Q: The target is an SMI1/KNR4 family protein from Acinetobacter, possibly a single domain of it, and the binder is a 69-residue minibinder.

Target sequence: MDKYKIFNSAIVFVQSFNELNIAHEAYRGKEKDFSYFDSIKATKDIDPAWIFEEYSLKAESDLLPIGLGYSEHLTYFIDPSFKFYGGYDDYFCKIGDSVNSFFNNIFYEKNFIQL

Starting binder sequence: MTLAQQLSEALREALEGNPGIRRITVEVGGNVIEFPRDPDPPEPDDPEYAAARRLRRRLRRLERLLEAN

Predicted complex (target, then binder):
């Protein structure tokens, strides 16, 4: 059995946004980027040791996977207070302090703060 | 404000405030909503007003889809 702690912000986020896929394209740079919100897939795609031994310590909070971005390289996390983070191996960042700021930061100008 | 409305507001802010975005495409529940920046053919009167009206209509559709689950 997984040792994840389920909290209300994650339940509400998943109820609203699970299976949501967002693709965004820029005029310059030619890059397409996809964010796919699927908590089951995001949980299966990451080694829990990264979360419990690294990311949660840096965030100073419990974290739950909620989705994937950057062509499934970055895992998105939510905490109990609707704060959002991203992680990929030893890279870990704060993405937003609200649902609005989270989506704004993943759509275009990424104001990710490495922790 | 609902979570769907927060996403809708973030989309509006991104599309209106960031001229480098060409398109955002949202897929949910088998529905696809595109938010292109490229205008439809010019409107007779005010193409920017017409584009803003189309954006608001599409955002409201997305909100309804998300709230219906």
């Amino acid at each position: 059995m997984d040792k994840y702690k389920i909290f209300n912000s994650a339940i509400v986020f998943v109820q609203s946004f699970n299976e949501l896929n967002i693709a965004h394209e820029a005029y310059r740079g030619k890059e397409k980027d996809f964010s796919y919100f699927d908590s089951i897939k995001a949980t299966k795609d990451i080694d829990p040791a990264w979360i419990f031994e690294e990311y949660s310590l840096k965030a100073e909070s419990d974290l739950l996977p909620i989705g994937l971005g950057y062509s499934e390289h970055l895992t998105y996390f939510i905490d109990p207070s609707f704060k959002f983070y991203g992680g990929y191996d030893d890279y870990f960042c704060k993405i937003g302090d609200s649902v609005n700021s989270f989506f704004n930061n993943i759509f275009y100008e990424k104001n990710f703060i490495q922790l | 404000m609902t979570l769907a409305q927060q996403l809708s507001e973030a989309l509006r802010e991104a599309l209106e405030g960031n001229p480098g975005i060409r398109r955002i495409t949202v897929e949910v529940g088998g529905n696809v909503i595109e938010f292109p920046r490229d205008p439809d053919p010019p409107e007779p009167d005010d193409p920017e007003y017409a584009a803003a009206r189309r954006l608001r209509r599409r955002l409201r559709r997305l909100e309804r889809l998300l709230e219906a689950n």

Where do they meet?

A: The binder's first helix lies against a largely hydrophobic target surface that includes Phe17, Val99, Phe103 and Phe107. Its first strand pairs with the target strand around Asn21 to Glu25. Every structure and outcome here is a computed prediction, with no experimental measurement behind it.

Q: Substitutions are made in the parent sequence, the best binder so far. What happens in trial 1, with leucine 3 to tryptophan and asparagine 18 to tryptophan?

A: The variant is a far poorer predicted binder. In the parent, Leu3 of the first helix nestles among the target's Val12, Ser16, Phe17, Phe82 and Val99, while loop residue Asn18 touches target Tyr108. The variant cannot be placed reliably. Tryptophan may be too bulky at either position.

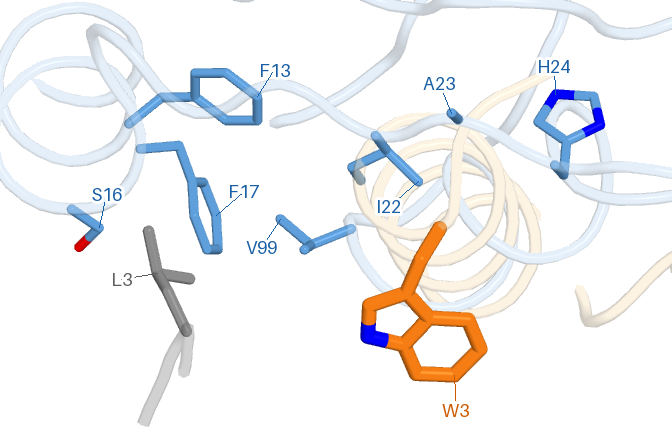
Leucine 3 to tryptophan, overlaid on the parent's pose near target Phe17 and Val99, with the old side chain gray, the new one orange and target residues blue. Throughout, dashed lines are the polar contacts of just the one model drawn; only those that persist from model to model count as bonds in the text.

Q: Trial 2 stays in the first helix: glutamate 9 to glutamine and alanine 14 to methionine?

A: It ranks worse. Binder Glu9 only grazes target Asn100, whereas Ala14 rests on target Phe107. Methionine might crowd that ring, but with no dependable model of the complex, the lost charge cannot be ruled out.

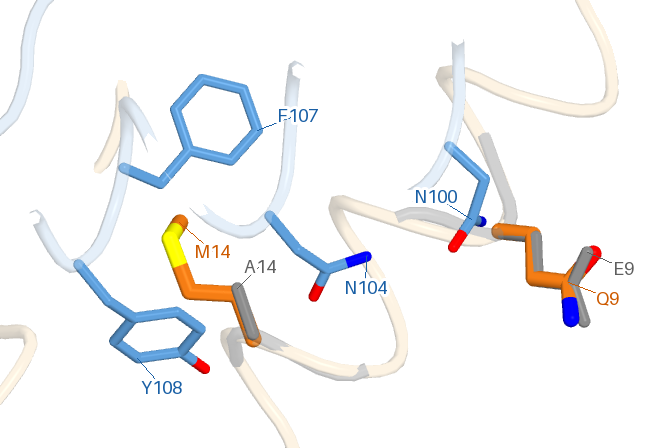
Alanine 14 to methionine and glutamate 9 to glutamine, with target Asn100 and Phe107.

Q: What about trial 3, leucine 3 to valine and alanine 10 to asparagine?

A: These are expected to reduce affinity greatly, and the binding position becomes uncertain. Valine has less reach into the hollow Leu3 fills, and asparagine puts a polar group where binder Ala10 meets target Phe103 and Phe107. Both also suit helices less well.

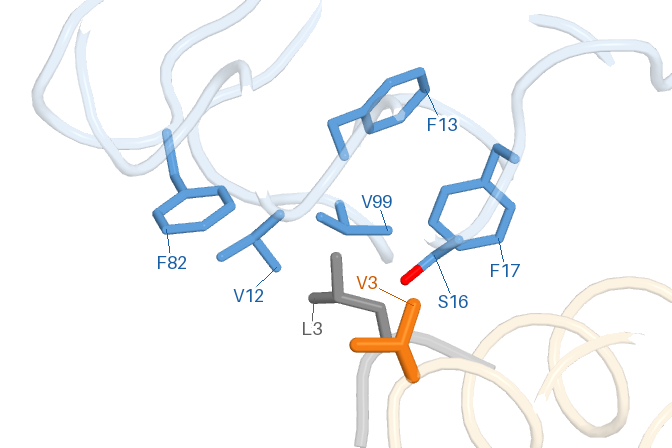
Leucine 3 to valine, with target Val12, Phe17, Phe82 and Val99.

Q: And glutamine 6 to methionine with aspartate 38 to tyrosine, in trial 4?

A: The pair is predicted to be very harmful. The binder's helical Gln6 lies against target Val99, and its loop residue Asp38 hydrogen bonds to target Tyr27. Both replacements are more hydrophobic, but no convincing complex emerges to show which is responsible.

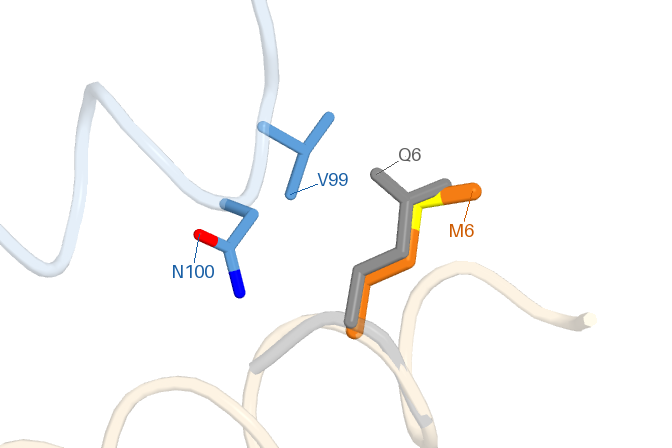
Glutamine 6 to methionine, with target Val99 and Asn100.

Q: How does trial 5 fare, with glycine 20 to aspartate, isoleucine 24 to tyrosine, arginine 37 to glutamine and aspartate 38 to glutamate?

A: It is predicted to bind far worse, with no settled pose. The parent's loop residues Gly20, Arg37 and Asp38 all contact target Tyr27, and its strand residue Ile24 sits against target His24 and Phe107. A tyrosine ring might not fit there, though this trial cannot single it out.

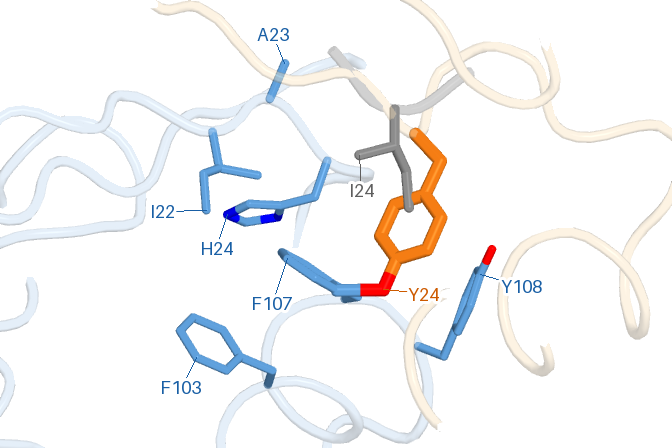
Isoleucine 24 to tyrosine, with target His24, Phe103 and Phe107.

Q: Trial 6 pairs leucine 3 to tryptophan with leucine 7 to tryptophan. What follows?

A: A large drop in affinity is expected. Binder Leu7, one helical turn from Leu3, fits against target Phe17, Phe103 and Phe107. The variant has no reliable placement, perhaps because two large rings hold the helix off the surface.

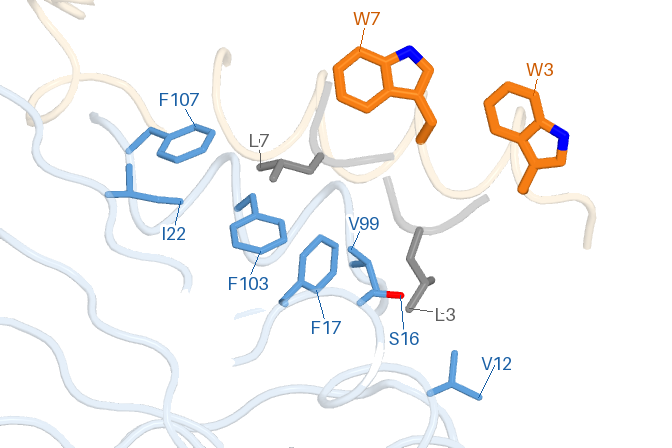
Leucine 3 to tryptophan and leucine 7 to tryptophan, overlaid on the parent's pose near target Phe17, Phe103 and Phe107.

Q: What of trial 7: leucine 7 to serine, alanine 10 to asparagine, asparagine 18 to phenylalanine and glycine 20 to glutamine?

A: It ranks far worse, and its contacts cannot be read with confidence. Making binder positions 7 and 10 polar plausibly deprives the target's phenylalanines of hydrophobic partners. The loop substitutions beside target Tyr108 and Tyr27 may contribute too.

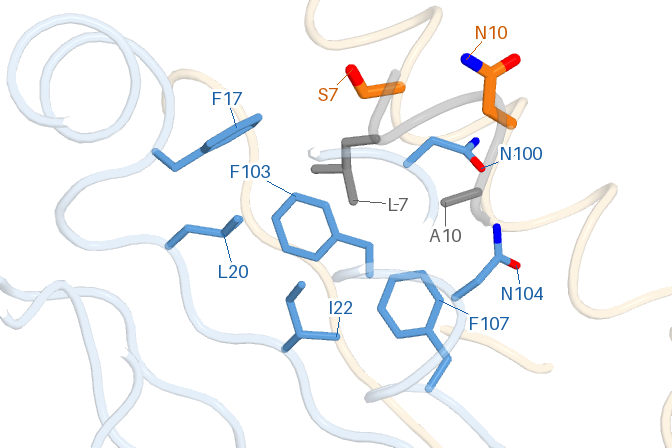
Leucine 7 to serine and alanine 10 to asparagine, overlaid on the parent's pose near target Phe17, Phe103 and Phe107.

Q: In trial 8, what comes of alanine 4 to leucine, isoleucine 21 to alanine, aspartate 38 to isoleucine and leucine 66 to phenylalanine?

A: The result is a much poorer predicted binder. In the parent, Ala4 brushes target Phe17, and Leu66 of the second helix rests on it. Enlarging both could cause crowding, while trimming loop residue Ile21 could weaken packing on target Tyr108. Isoleucine also lacks Asp38's hydrogen-bonding group. Without a trustworthy pose, these remain guesses.

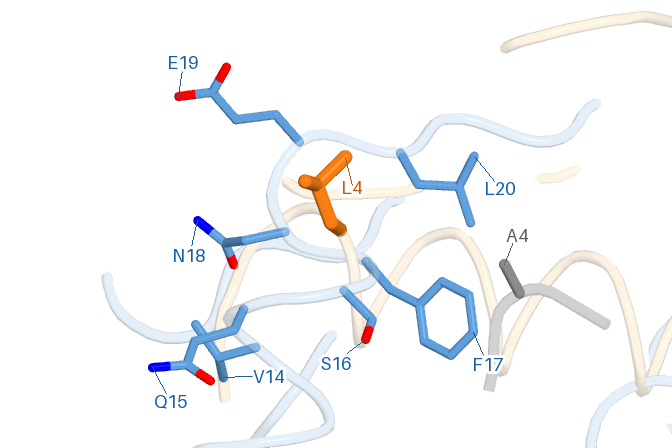
Alanine 4 to leucine, overlaid on the parent's pose near target Ser16 and Phe17.

Q: Trial 9 combines arginine 23 to methionine, arginine 37 to proline, aspartate 38 to glutamate and leucine 66 to phenylalanine. Its outcome?

A: Predicted binding is worse, and the pose is unresolved. Methionine cannot keep the salt bridge from binder strand residue Arg23 to target Glu25, and proline constrains the loop beside target Tyr27. Either could matter, as could the other substitutions.

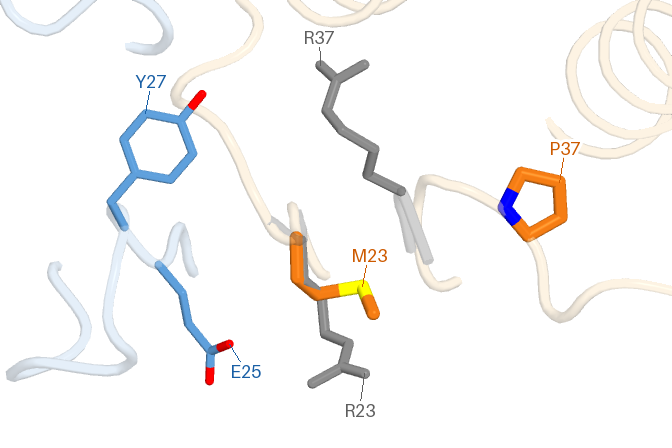
Arginine 23 to methionine and arginine 37 to proline, with target Glu25 and Tyr27.

Q: What does trial 10 give, with glycine 20 to aspartate and valine 32 to threonine?

A: It ranks better and becomes the parent sequence. Binder Asp20 keeps glycine's backbone hydrogen bond to target Tyr27. Position 32, in the second strand, has no lasting target contact before or after, so the contacts do not explain the gain. Asp20 also appears in trial 5, which suggests that the trouble there involves its companions.

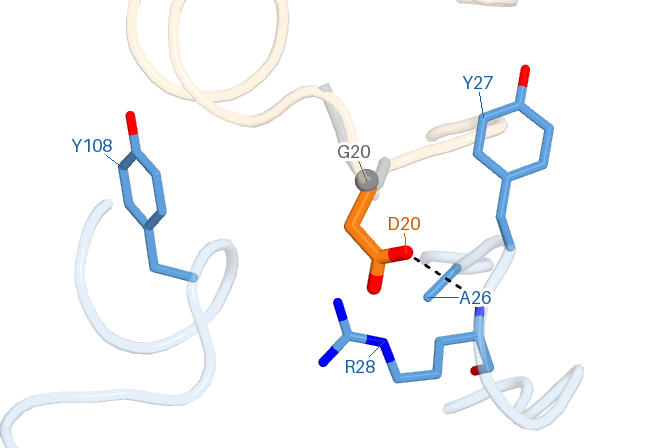
Glycine 20 to aspartate, with target Tyr27 and Arg28.

Q: And trial 11, leucine 11 to isoleucine and glutamate 67 to leucine?

A: Together they are predicted to be helpful, and both are carried forward. In the first helix, Ile11 lies on target Phe107 as leucine did, while position 67 in the second stays clear of the target. Binder Glu13 gains a hydrogen bond to target Asn100, though Leu7 loses contact with target Phe107, and Ala10 with target Asn100 and Asn104. The helix may be settling differently.

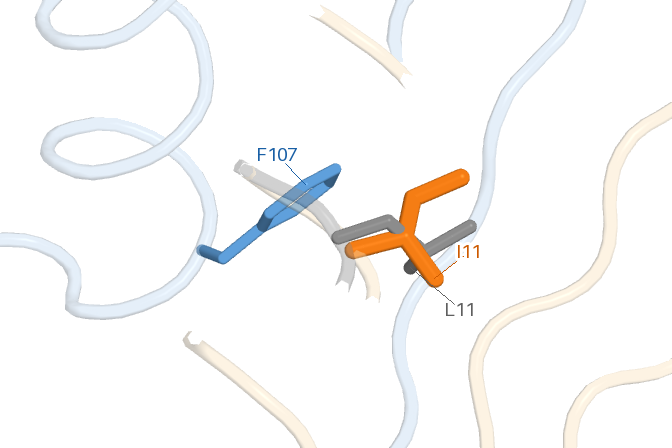
Leucine 11 to isoleucine, with target Phe107.

Q: Trial 12 brings asparagine 18 to leucine, aspartate 20 to histidine, arginine 23 to leucine and leucine 66 to phenylalanine. How does it compare?

A: It is predicted to bind much worse, with no credible placement. The parent's Asn18 touches target Tyr108 and shares a backbone hydrogen bond with it, and Asp20 bonds to target Tyr27. Reshaping that loop may hurt, as may losing Arg23's salt bridge or crowding target Phe17.

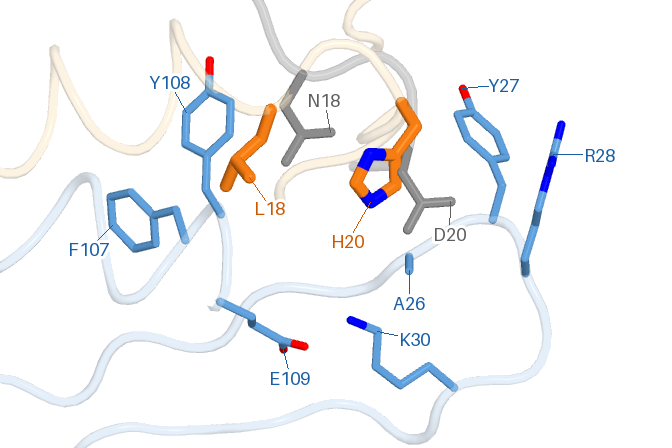
Asparagine 18 to leucine and aspartate 20 to histidine, overlaid on the parent's pose near target Tyr27 and Tyr108.

Q: What about alanine 10 to glycine and arginine 22 to serine, in trial 13?

A: They are expected to reduce affinity sharply. Binder Ala10 packed on target Phe103 and Phe107, but glycine merely skims the surface. In the strand, Ser22 still hydrogen bonds to the backbone of target Glu25, yet loses arginine's salt bridge to it and packing on target Tyr27. Binder Asp20 now touches that ring, but Arg37 leaves it, and Glu13 loses its bond to target Asn100. Both helix and strand seem to loosen.

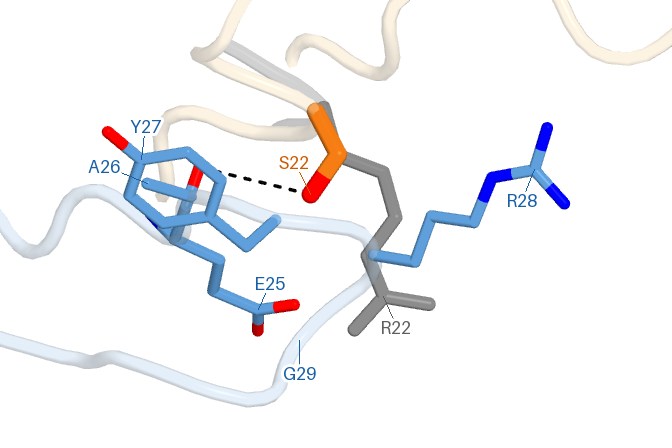
Arginine 22 to serine, with target Glu25 and Tyr27.

Q: Trial 14 makes two loop substitutions, aspartate 38 to glutamate and proline 42 to aspartate. The result?

A: This is a better predicted binder, and the new parent sequence. Binder Asp38 no longer had a steady target contact, whereas the longer Glu38 touches and hydrogen bonds to target Tyr27. Extra reach may help, although Asp42, away from the target like the proline before it, could act through the loop's shape.

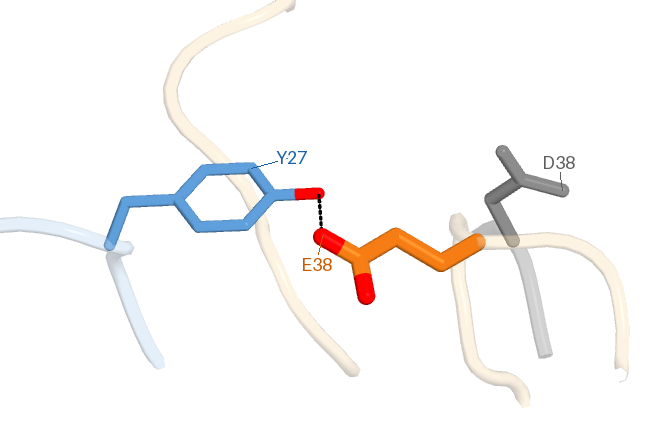
Aspartate 38 to glutamate, with target Tyr27.

Q: How about trial 15: alanine 10 to lysine, glutamate 13 to aspartate, arginine 37 to alanine and leucine 66 to asparagine?

A: The set is predicted to be strongly harmful, leaving the pose undetermined. Lysine brings bulk and charge where binder Ala10 meets target Phe103, and aspartate may fall short of Glu13's hydrogen bonds to target Asn100 and Asn104. The other two could sacrifice packing on target Tyr27 and Phe17.

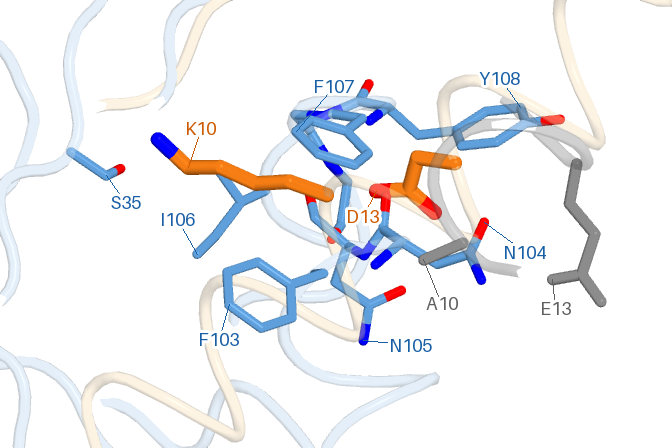
Glutamate 13 to aspartate and alanine 10 to lysine, overlaid on the parent's pose near target Phe103 and Asn104.

Q: And alanine 14 to glycine with arginine 23 to valine, in trial 16?

A: The variant ranks worse. Binder Gly14 loses alanine's contact with target Phe107, and Asn18 loses its backbone bond to target Tyr108. Val23 keeps the strand pairing and touches target Glu25, but forms no salt bridge. Any of these losses could account for it.

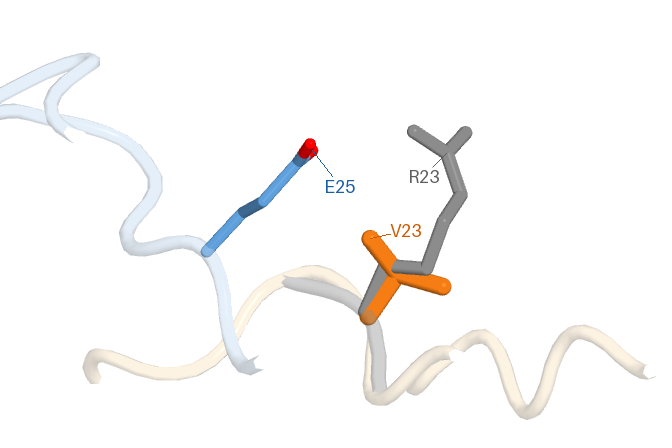
Arginine 23 to valine, with target Glu25.

Q: What happens in trial 17, with serine 8 to alanine, glutamate 27 to glutamine, arginine 37 to glutamine and aspartate 46 to glutamate?

A: They are expected to enhance affinity, and all are kept. Binder strand residue Gln27 retains the backbone pairing with target Asn21 and adds a hydrogen bond to it, plausibly because an amide can donate as well as accept. Gln37 only grazes target Tyr27, where arginine packed, but binder Ala14 gains contact with target Tyr108, and Arg22 with target Ala26. Positions 8 and 46 stay off the interface, though alanine may steady the helix. No substitution can be credited alone.

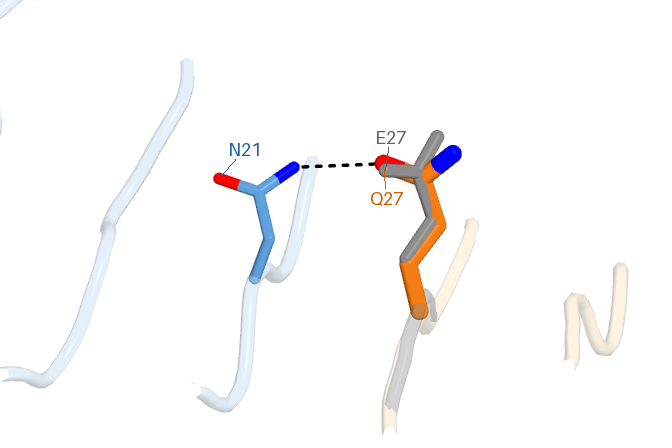
Glutamate 27 to glutamine, with target Asn21.

Q: Which design is best overall?

A: The trial 17 variant, which carries the substitutions from trials 10, 11, 14 and 17. It ranks far better than the start, and its interface is predicted with confidence.

Final binder sequence: MTLAQQLAEAIREALEGNPDIRRITVQVGGNTIEFPQEPDPDEPDEPEYAAARRLRRRLRRLERLLLAN

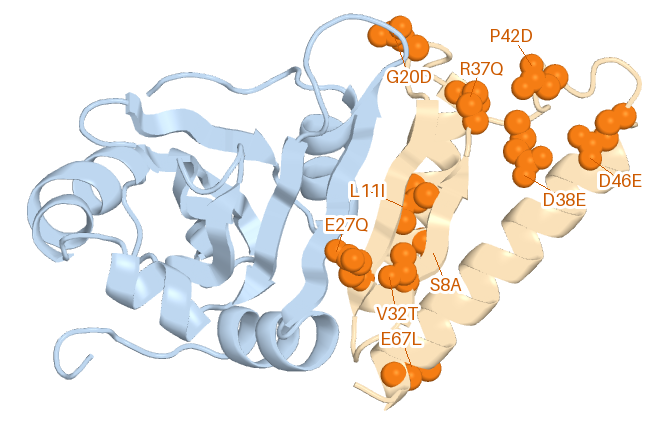
The final complex, with the target pale blue, the binder pale orange and side chains that differ from the start as orange spheres.

Q: So what does this target want from a binder?

A: The predictions favor a helix with medium-sized aliphatic side chains at binder positions 3, 7 and 11, covering target Phe17, Val99, Phe103 and Phe107, with Leu66 also on Phe17. Alanine suits positions 10 and 14. Beside them, Gln6 and Glu13 supply hydrogen bonds to target Asn100 and, for Glu13, Asn104, while binder Asn18 meets target Tyr108.

They also favor backbone pairing along binder positions 20 to 27, with arginines at 22 and 23 by target Glu25, hydrophobic Ile24 on target Phe107 and Gln27 facing target Asn21. Binder Glu38's contact with target Tyr27 looks less dependable, since the final model lacks it.

Since every trial combines substitutions, the warnings are inferences: avoid large aromatics at binder positions 3, 7, 18, 24 and 66, polar residues at 7 and 10, glycine at 10 and 14, and removing the strand's arginines.